# Mutating a nanobody against the cytoskeleton protein RodZ

The starting design is a 117-residue nanobody that sits against a set of strands in the cytoskeleton protein RodZ, from an unclassified Candidatus Accumulibacter.

Target sequence: MLAPPGPSAAAAPANPAGAVVQSPGGQSQGAATINTPPAAVGDTLRLRFAEAAWIEVLDGRGEVLSTGFKPASSQQEITGQPPFSLVVGNARNVTVEYKGKTIDLESHTSKGVARLTVK

Starting nanobody: QVQLQESGGGLVQPGGSLRLSCAASGSIDDFFVQGWYRQAPGKQRELVAAISDRGLTQYADSVKGRFTISRDNAKNTVYLQMNSLKPEDTAVYYCTADPDYSPPKYWGQGTQVTVSS

Predicted complex (target, then binder):
């Protein structure tokens, strides 16, 4: 009997509680070095998952911003340089917002998988 | 109509290595995500590693840096290279496949990995 590979299986690789303890570090060019993270350069996608789904998000630089199964009842914010390349599994159960607007996944969906570019 | 067959399990000492293989019969081109799950006695089945048709990967935190998933398209086979094995890696390992980027629909019968302490 197979246990369902539910939302907790997808959540284990993205362990936010055990992720990192941020240490001051990096540049030491005098006391003026600020440990402020670089300002997010680019735009933000927001994804909400009613059910678990595999996603792949790349930005216009070709960087992989997010990949893997995301758990049900979760959200993810992804920041990068448009245009974004999205693959969204289980698309009817995922909502994508960009620049304050809900992105139409349905017109880009075949067999439950949305594939689209967001600019 | 799709069958997944694992091989490569066995008994290994802590710190050792194993390479699991999963051969697929049927049309592998219908699978967008392939992966490995494991289940230890008395525990829930958990994701170990997954790889998409574009080669993007996800790993459980407990195996990052030690395990590597890969695909060999010429052999229609997915692999799990397991290094630096620990007793807590002892489990039945299942190969999986997912035709639509949803959680896996196809599962192998499992291969036992035992890391003797």
């Amino acid at each position: 009997m197979l246990a369902p590979p539910g939302p907790s299986a997808a959540a284990a690789p993205a362990n936010p509680a055990g992720a990192v303890v941020q240490s001051p570090g990096g540049q030491s060019q005098g006391a003026a070095t600020i440990n402020t993270p670089p300002a997010a350069v680019g735009d933000t996608l927001r994804l909400r998952f009613a059910e678990a789904a595999w996603i792949e998000v790349l930005d216009g630089r070709g960087e992989v911003l997010s990949t893997g199964f995301k758990p049900a009842s979760s959200q993810q914010e992804i920041t990068g340089q448009p245009p974004f390349s999205l693959v969204v599994g289980n698309a009817r159960n995922v909502t994508v917002e960009y620049k304050g607007k809900t992105i139409d996944l349905e017109s880009h969906t075949s067999k439950g998988v949305a594939r689209l570019t967001v600019k | 109509q799709v069958q997944l067959q694992e091989s490569g399990g066995g008994l290994v000492q802590p710190g050792g290595s194993l390479r699991l293989s999963c051969a697929a019969s049927g049309s592998i081109d219908d699978f967008f995500v392939q992966g490995w799950y494991r289940q230890a006695p008395g525990k829930q089945r958990e994701l170990v590693a997954a790889i998409s048709d574009r080669g993007l990967t996800q790993y459980a935190d407990s195996v990052k840096g030690r395990f590597t998933i890969s695909r060999d398209n010429a052999k229609n086979t997915v692999y799990l290279q397991m290094n630096s094995l620990k007793p807590e890696d002892t489990a039945v390992y299942y190969c999986t496949a997912d035709p639509d980027y949803s959680p896996p629909k196809y599962w192998g019968q499992g291969t036992q990995v035992t890391v003797s302490s």

All structures and effects described here are computed, and none is measured by experiment. Numbering is sequential along each chain, not by antibody convention.

The interface centres on target Trp54, which meets binder Val33 from CDR1, Ala50, Ser52 and Gln58 from CDR2, and Tyr101 from CDR3. Val33 and Gln58 also reach target Phe69, while target Glu56 forms a hydrogen bond with binder Ser52 and a salt bridge with binder Arg54.

Every mutation is in the nanobody, and each variant is compared with the template, the best design so far.

## Alanine in place of Ser52

Alanine in place of Ser52 hurts predicted binding. It still lies against target Trp54, but has no hydroxyl to offer target Glu56. The lost hydrogen bond probably outweighs a new contact between binder Pro103 and the target's own Ala52.

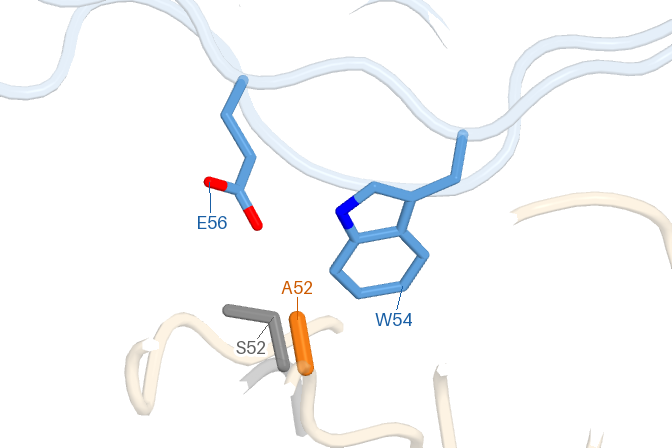
Alanine (orange) in place of Ser52 (gray), with target Trp54 and Glu56 (blue). Here and below, any dashes link polar atoms that lie close in one sampled model; some don't hold up in repeat predictions, and the text doesn't count them.

## Valine in place of Ala50

Valine in place of Ala50 compromises modelled affinity. The larger side chain keeps target Trp54 and reaches Phe69, and binder Arg54 picks up target Val87. These gains do not explain the loss, though a branched residue may fit awkwardly here.

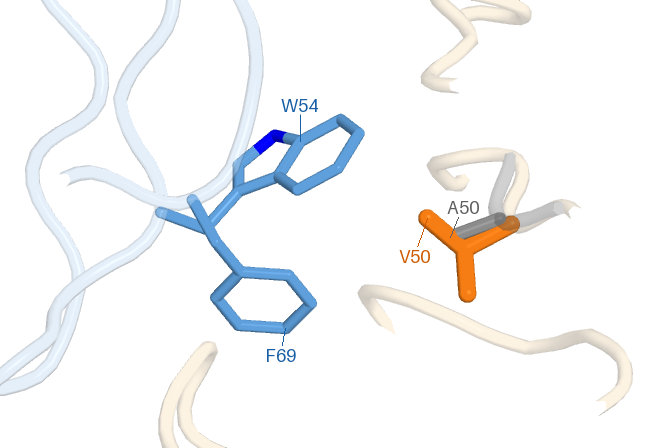
Valine in place of Ala50 beside target Trp54 and Phe69, with the old binder laid onto the new pose.

## Glycine in place of Ser102

With glycine in place of Ser102, the prediction is a loss of affinity. Either residue only grazes target Phe69. The nanobody shifts and binder Asp53 leaves the like-charged target Glu56, which ought to help, so the contacts offer no clear cause.

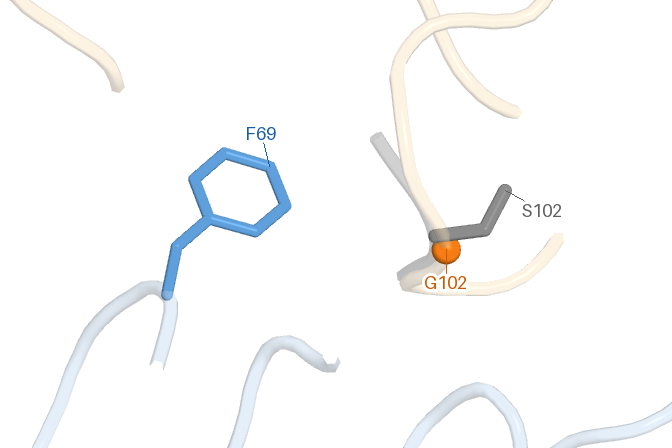
Glycine in place of Ser102, with target Phe69.

## Glycine in place of Pro104

When modelled, glycine in place of Pro104 helps binding. This CDR3 proline only brushes target Phe69, and glycine makes no lasting contact. Elsewhere, binder Asp29 forms a salt bridge with target Lys111, binder Asp100 meets the same lysine, and binder Phe31 reaches target Arg115. Binder Asp53 also parts from target Glu56.

A freer backbone may let the loops settle into these contacts. This variant becomes the template.

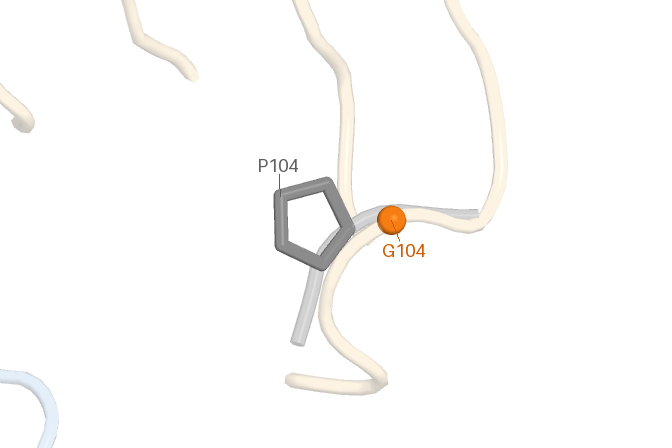
Glycine in place of Pro104, with the old binder laid onto the new pose.

## Tryptophan in place of Arg54

Tryptophan in place of Arg54 severely compromises predicted affinity. The salt bridge to target Glu56 gives way to contact with target Val87, and the binder moves. A hydrophobic contact seems a poor exchange for pairing with that carboxylate.

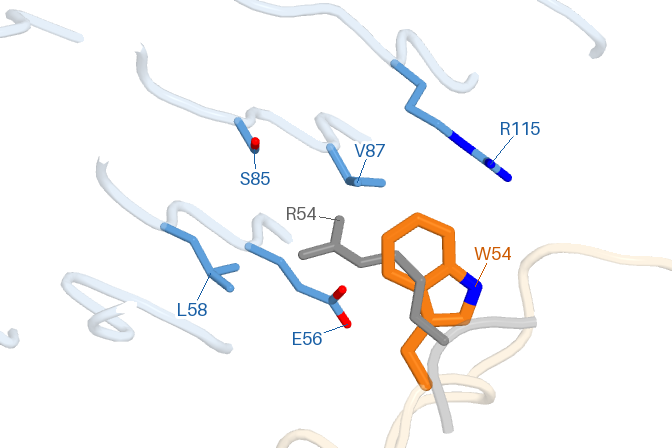
Tryptophan in place of Arg54, with target Glu56, Leu58, Ser85, Val87 and Arg115.

## Tryptophan in place of Leu56

For tryptophan in place of Leu56, the computed outcome is a large loss of affinity. The indole keeps leucine's contacts with target Glu56 and Val64, adds Leu58, and donates a hydrogen bond to Glu56. That looks attractive locally, but the nanobody is displaced, perhaps to accommodate the ring.

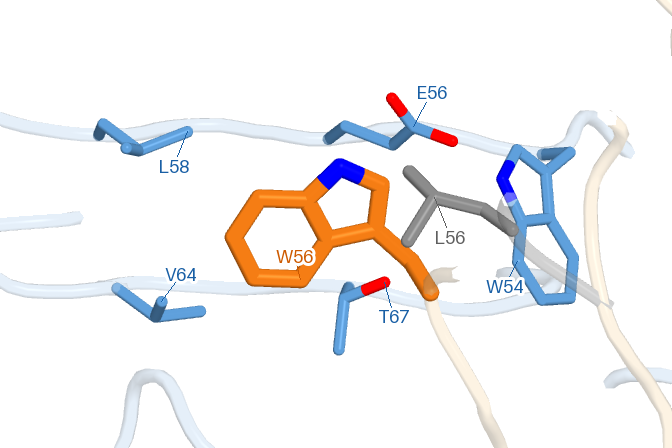
Tryptophan in place of Leu56, with target Trp54, Glu56, Leu58, Val64 and Thr67.

## Tyrosine in place of Val33

Tyrosine in place of Val33 badly hurts predicted binding. Valine touches both target Trp54 and Phe69, whereas tyrosine keeps only Phe69. As the complex rearranges, binder Phe32 gains target Trp54, Val87 and Val113, but binder Asp29, Phe31 and Leu56 lose target Lys111, Arg115 and Val64, respectively. The ring is probably too large for valine's place.

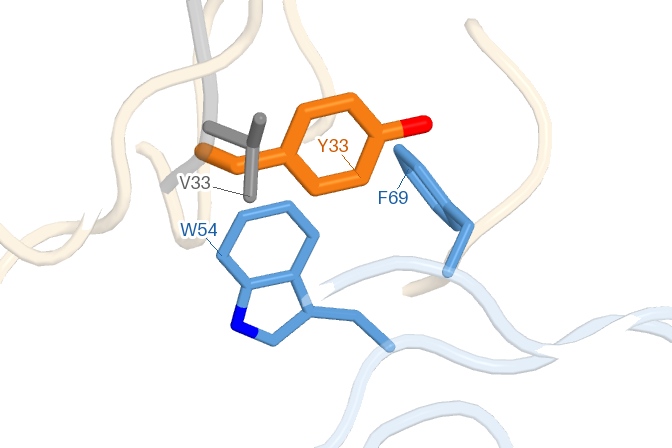
Tyrosine in place of Val33, with target Trp54 and Phe69.

## Valine in place of Ser52

Valine in place of Ser52 sharply reduces expected affinity. The variant cannot be placed reliably on the target, so its contacts are unknown. Like alanine, valine cannot supply serine's hydrogen bond to target Glu56, and it may also crowd target Trp54.

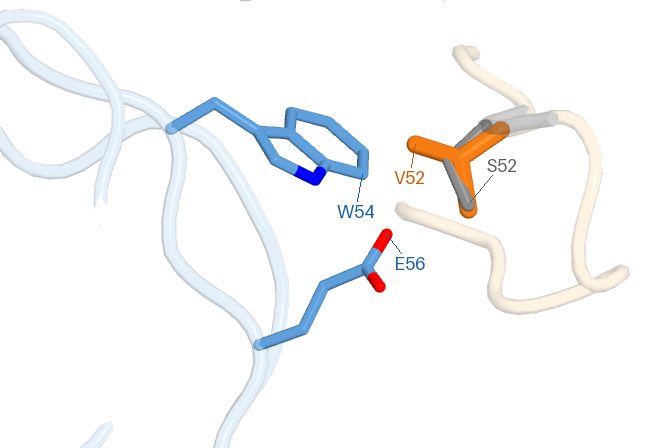
Valine in place of Ser52, laid onto the earlier design's pose beside target Trp54 and Glu56.

## Isoleucine in place of Leu56

With isoleucine in place of Leu56, the prediction is a steep fall in affinity. The side chain stays on target Glu56 but trades Val64 for Trp54 and Thr67, and the binder shifts. Since the two residues are isomers, shape is the likely issue: isoleucine branches closer to the backbone.

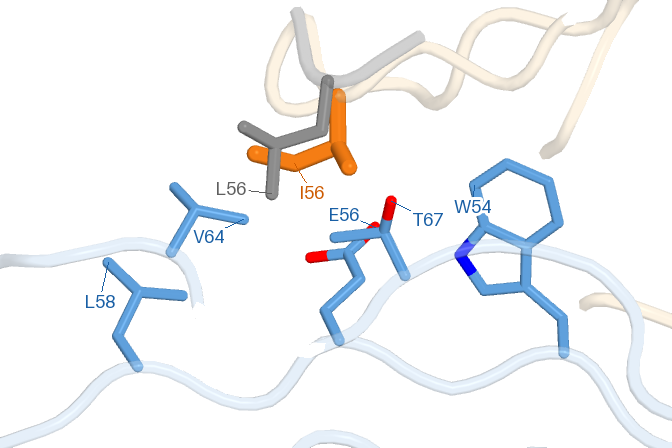
Isoleucine in place of Leu56, with target Trp54, Glu56, Leu58, Val64 and Thr67.

## Serine in place of Gln58

Serine in place of Gln58 neither clearly helps nor hurts modelled binding. In an altered pose, serine keeps target Trp54 but gives up Gly68 and the hydrogen bond to the Phe69 backbone. That bond appears dispensable in this setting. The template retains glutamine.

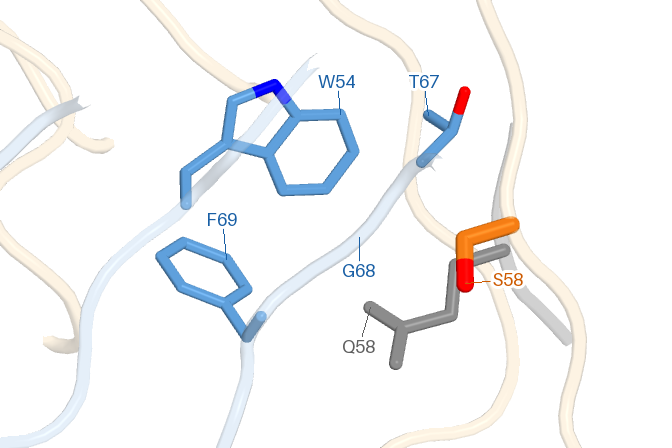
Serine in place of Gln58, with target Trp54, Thr67, Gly68 and Phe69.

## Threonine in place of Asp98

Threonine in place of Asp98 boosts predicted affinity. Both residues only skim target Phe69, so removing this CDR3 charge probably acts indirectly. The nanobody resettles with its Phe32 against target Trp54, Val87 and Gly89, while binder Asp29, Phe31 and Leu56 release target Lys111, Arg115 and Val64, respectively.

Seating an aromatic ring on that nonpolar patch plausibly repays those losses. The template now carries both Thr98 and Gly104.

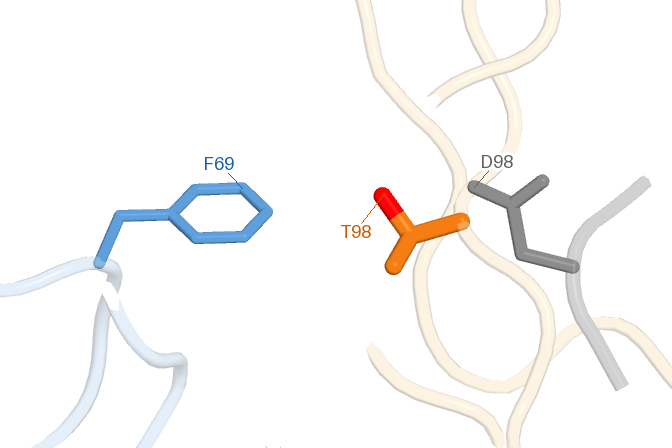
Threonine in place of Asp98, with target Phe69.

## Tyrosine in place of Val33, alongside Thr98

For tyrosine in place of Val33 on this template, the computed outcome is a large loss of affinity. Again it holds target Phe69, loses Trp54 and moves the binder. Binder Tyr101 gains target Gly89, but the salt bridge from binder Asp100 to target Lys111 breaks, and binder Pro103 and Lys105 leave target Asn90 and Phe69. The same result on both templates suggests a local size limit.

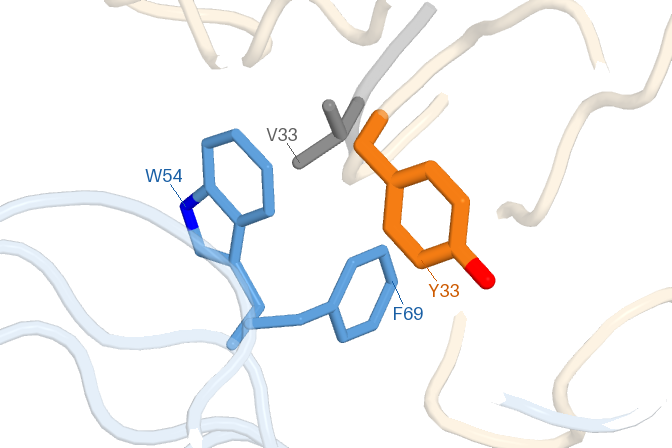
Tyrosine in place of Val33, with target Trp54 and Phe69.

## Threonine in place of Gln58

Threonine in place of Gln58 greatly hurts predicted binding. It keeps target Trp54 and Gly68 but loses the hydrogen bond to Phe69. Serine lost that bond without clear cost on the previous template, so this alone is an unconvincing explanation. Threonine's branching may matter more, as the nanobody shifts and its Asp100 loses the salt bridge to target Lys111.

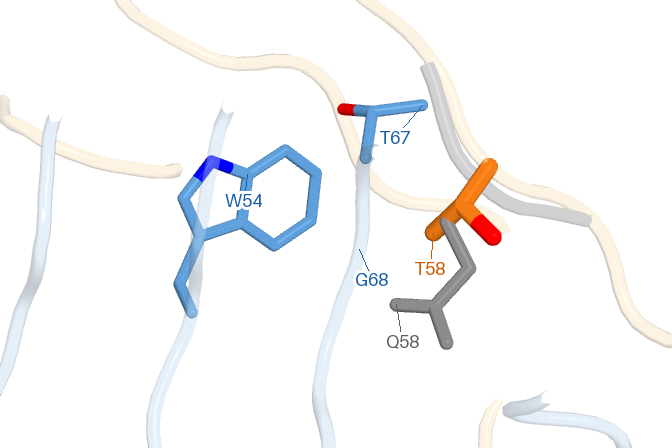
Threonine in place of Gln58 near target Trp54, Thr67 and Gly68, with the old binder laid onto the new pose.

## Glycine in place of Ala50

Glycine in place of Ala50 compromises expected affinity. In this template the alanine methyl rests on target Trp54 and Phe69, whereas glycine scarcely reaches Trp54. The binder moves, losing the bridge from its Asp100 to target Lys111 and the contact of its Pro103 with target Asn90. The methyl seems to fill a small but useful space.

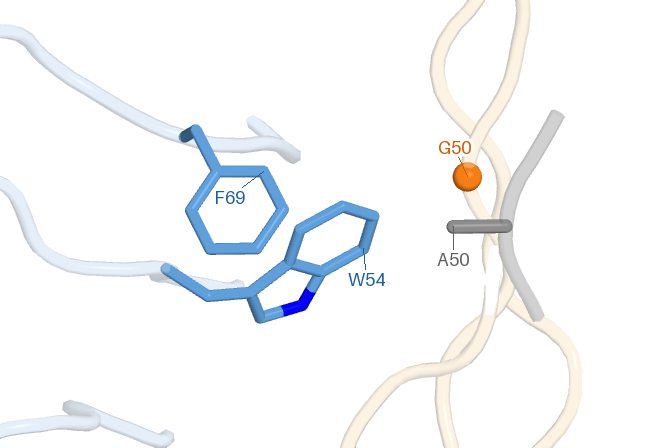
Glycine in place of Ala50, with target Trp54 and Phe69.

## Leucine in place of Phe32

With leucine in place of Phe32, the prediction is a large drop in affinity. Phenylalanine covers target Trp54, Val87, Gly89 and Val113, while leucine only grazes Trp54, Val113 and Arg115. In the changed pose, binder Asp100 leaves target Lys111, binder Pro103 trades target Asn90 for Phe69, and binder Tyr101 gains target Gly89. The patch apparently needs a broader, flatter side chain than leucine.

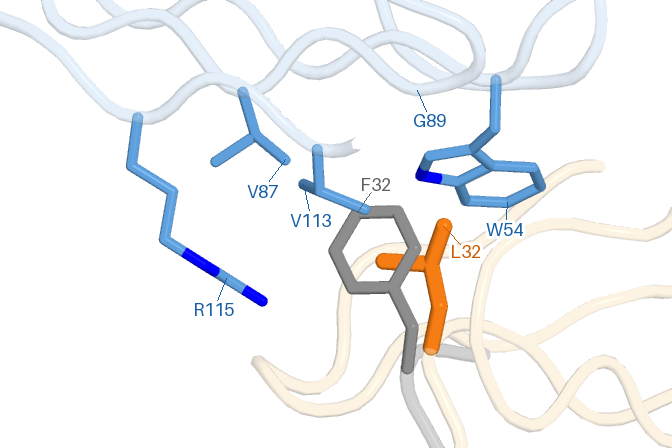
Leucine in place of Phe32, with target Trp54, Val87, Gly89, Val113 and Arg115.

## Tryptophan in place of Ala50

Tryptophan in place of Ala50 severely hurts modelled binding. It touches target Trp54 and Phe69 as alanine does, but the nanobody moves, presumably to make room. Binder Tyr101 gains target Asn90 and Gly112, while binder Asp100 loses its bridge to target Lys111, and binder Pro103 and Lys105 lose target Asn90 and Phe69.

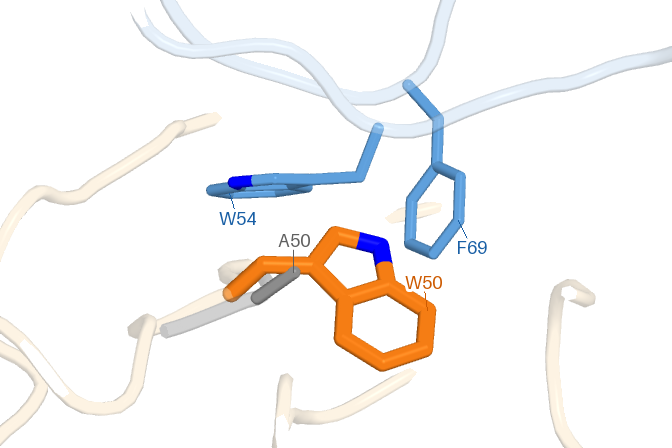
Tryptophan in place of Ala50, with target Trp54 and Phe69.

## The resulting design and what RodZ wants

The best design has threonine in place of Asp98 and glycine in place of Pro104. It is predicted to bind far better than the start, with a confidently modelled interface.

Final nanobody: QVQLQESGGGLVQPGGSLRLSCAASGSIDDFFVQGWYRQAPGKQRELVAAISDRGLTQYADSVKGRFTISRDNAKNTVYLQMNSLKPEDTAVYYCTATPDYSPGKYWGQGTQVTVSS

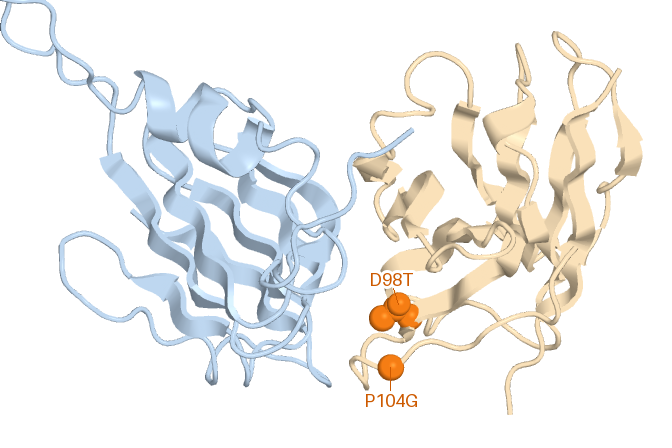
The final complex, with the target pale blue, the binder pale orange and the mutated residues Thr98 and Gly104 as orange spheres.

The predictions favor a close fit around target Trp54 and Phe69: an aromatic ring at binder position 32, compact valine at 33, and alanine at 50, where both smaller and larger residues do worse. At target Glu56 they favor the hydroxyl of binder Ser52, the positive charge of Arg54 and the shape of Leu56. Binder position 58 suits glutamine, and tolerates serine on the template where it was tried. Around this core, binder Asp30 and Asp100 pair with target Lys111, and binder Asp53 with target Arg115, though no mutation tests these directly.

The predicted gains come from CDR3 positions 98 and 104, which hardly touch the target and probably adjust how the loops sit. Glycine at 102 shows that not every such change helps. The predictions argue against bulky rings at binder positions 33, 50 and 56, against β-branched residues at 50, 52, 56 and 58, and against giving up the polar partners of target Glu56.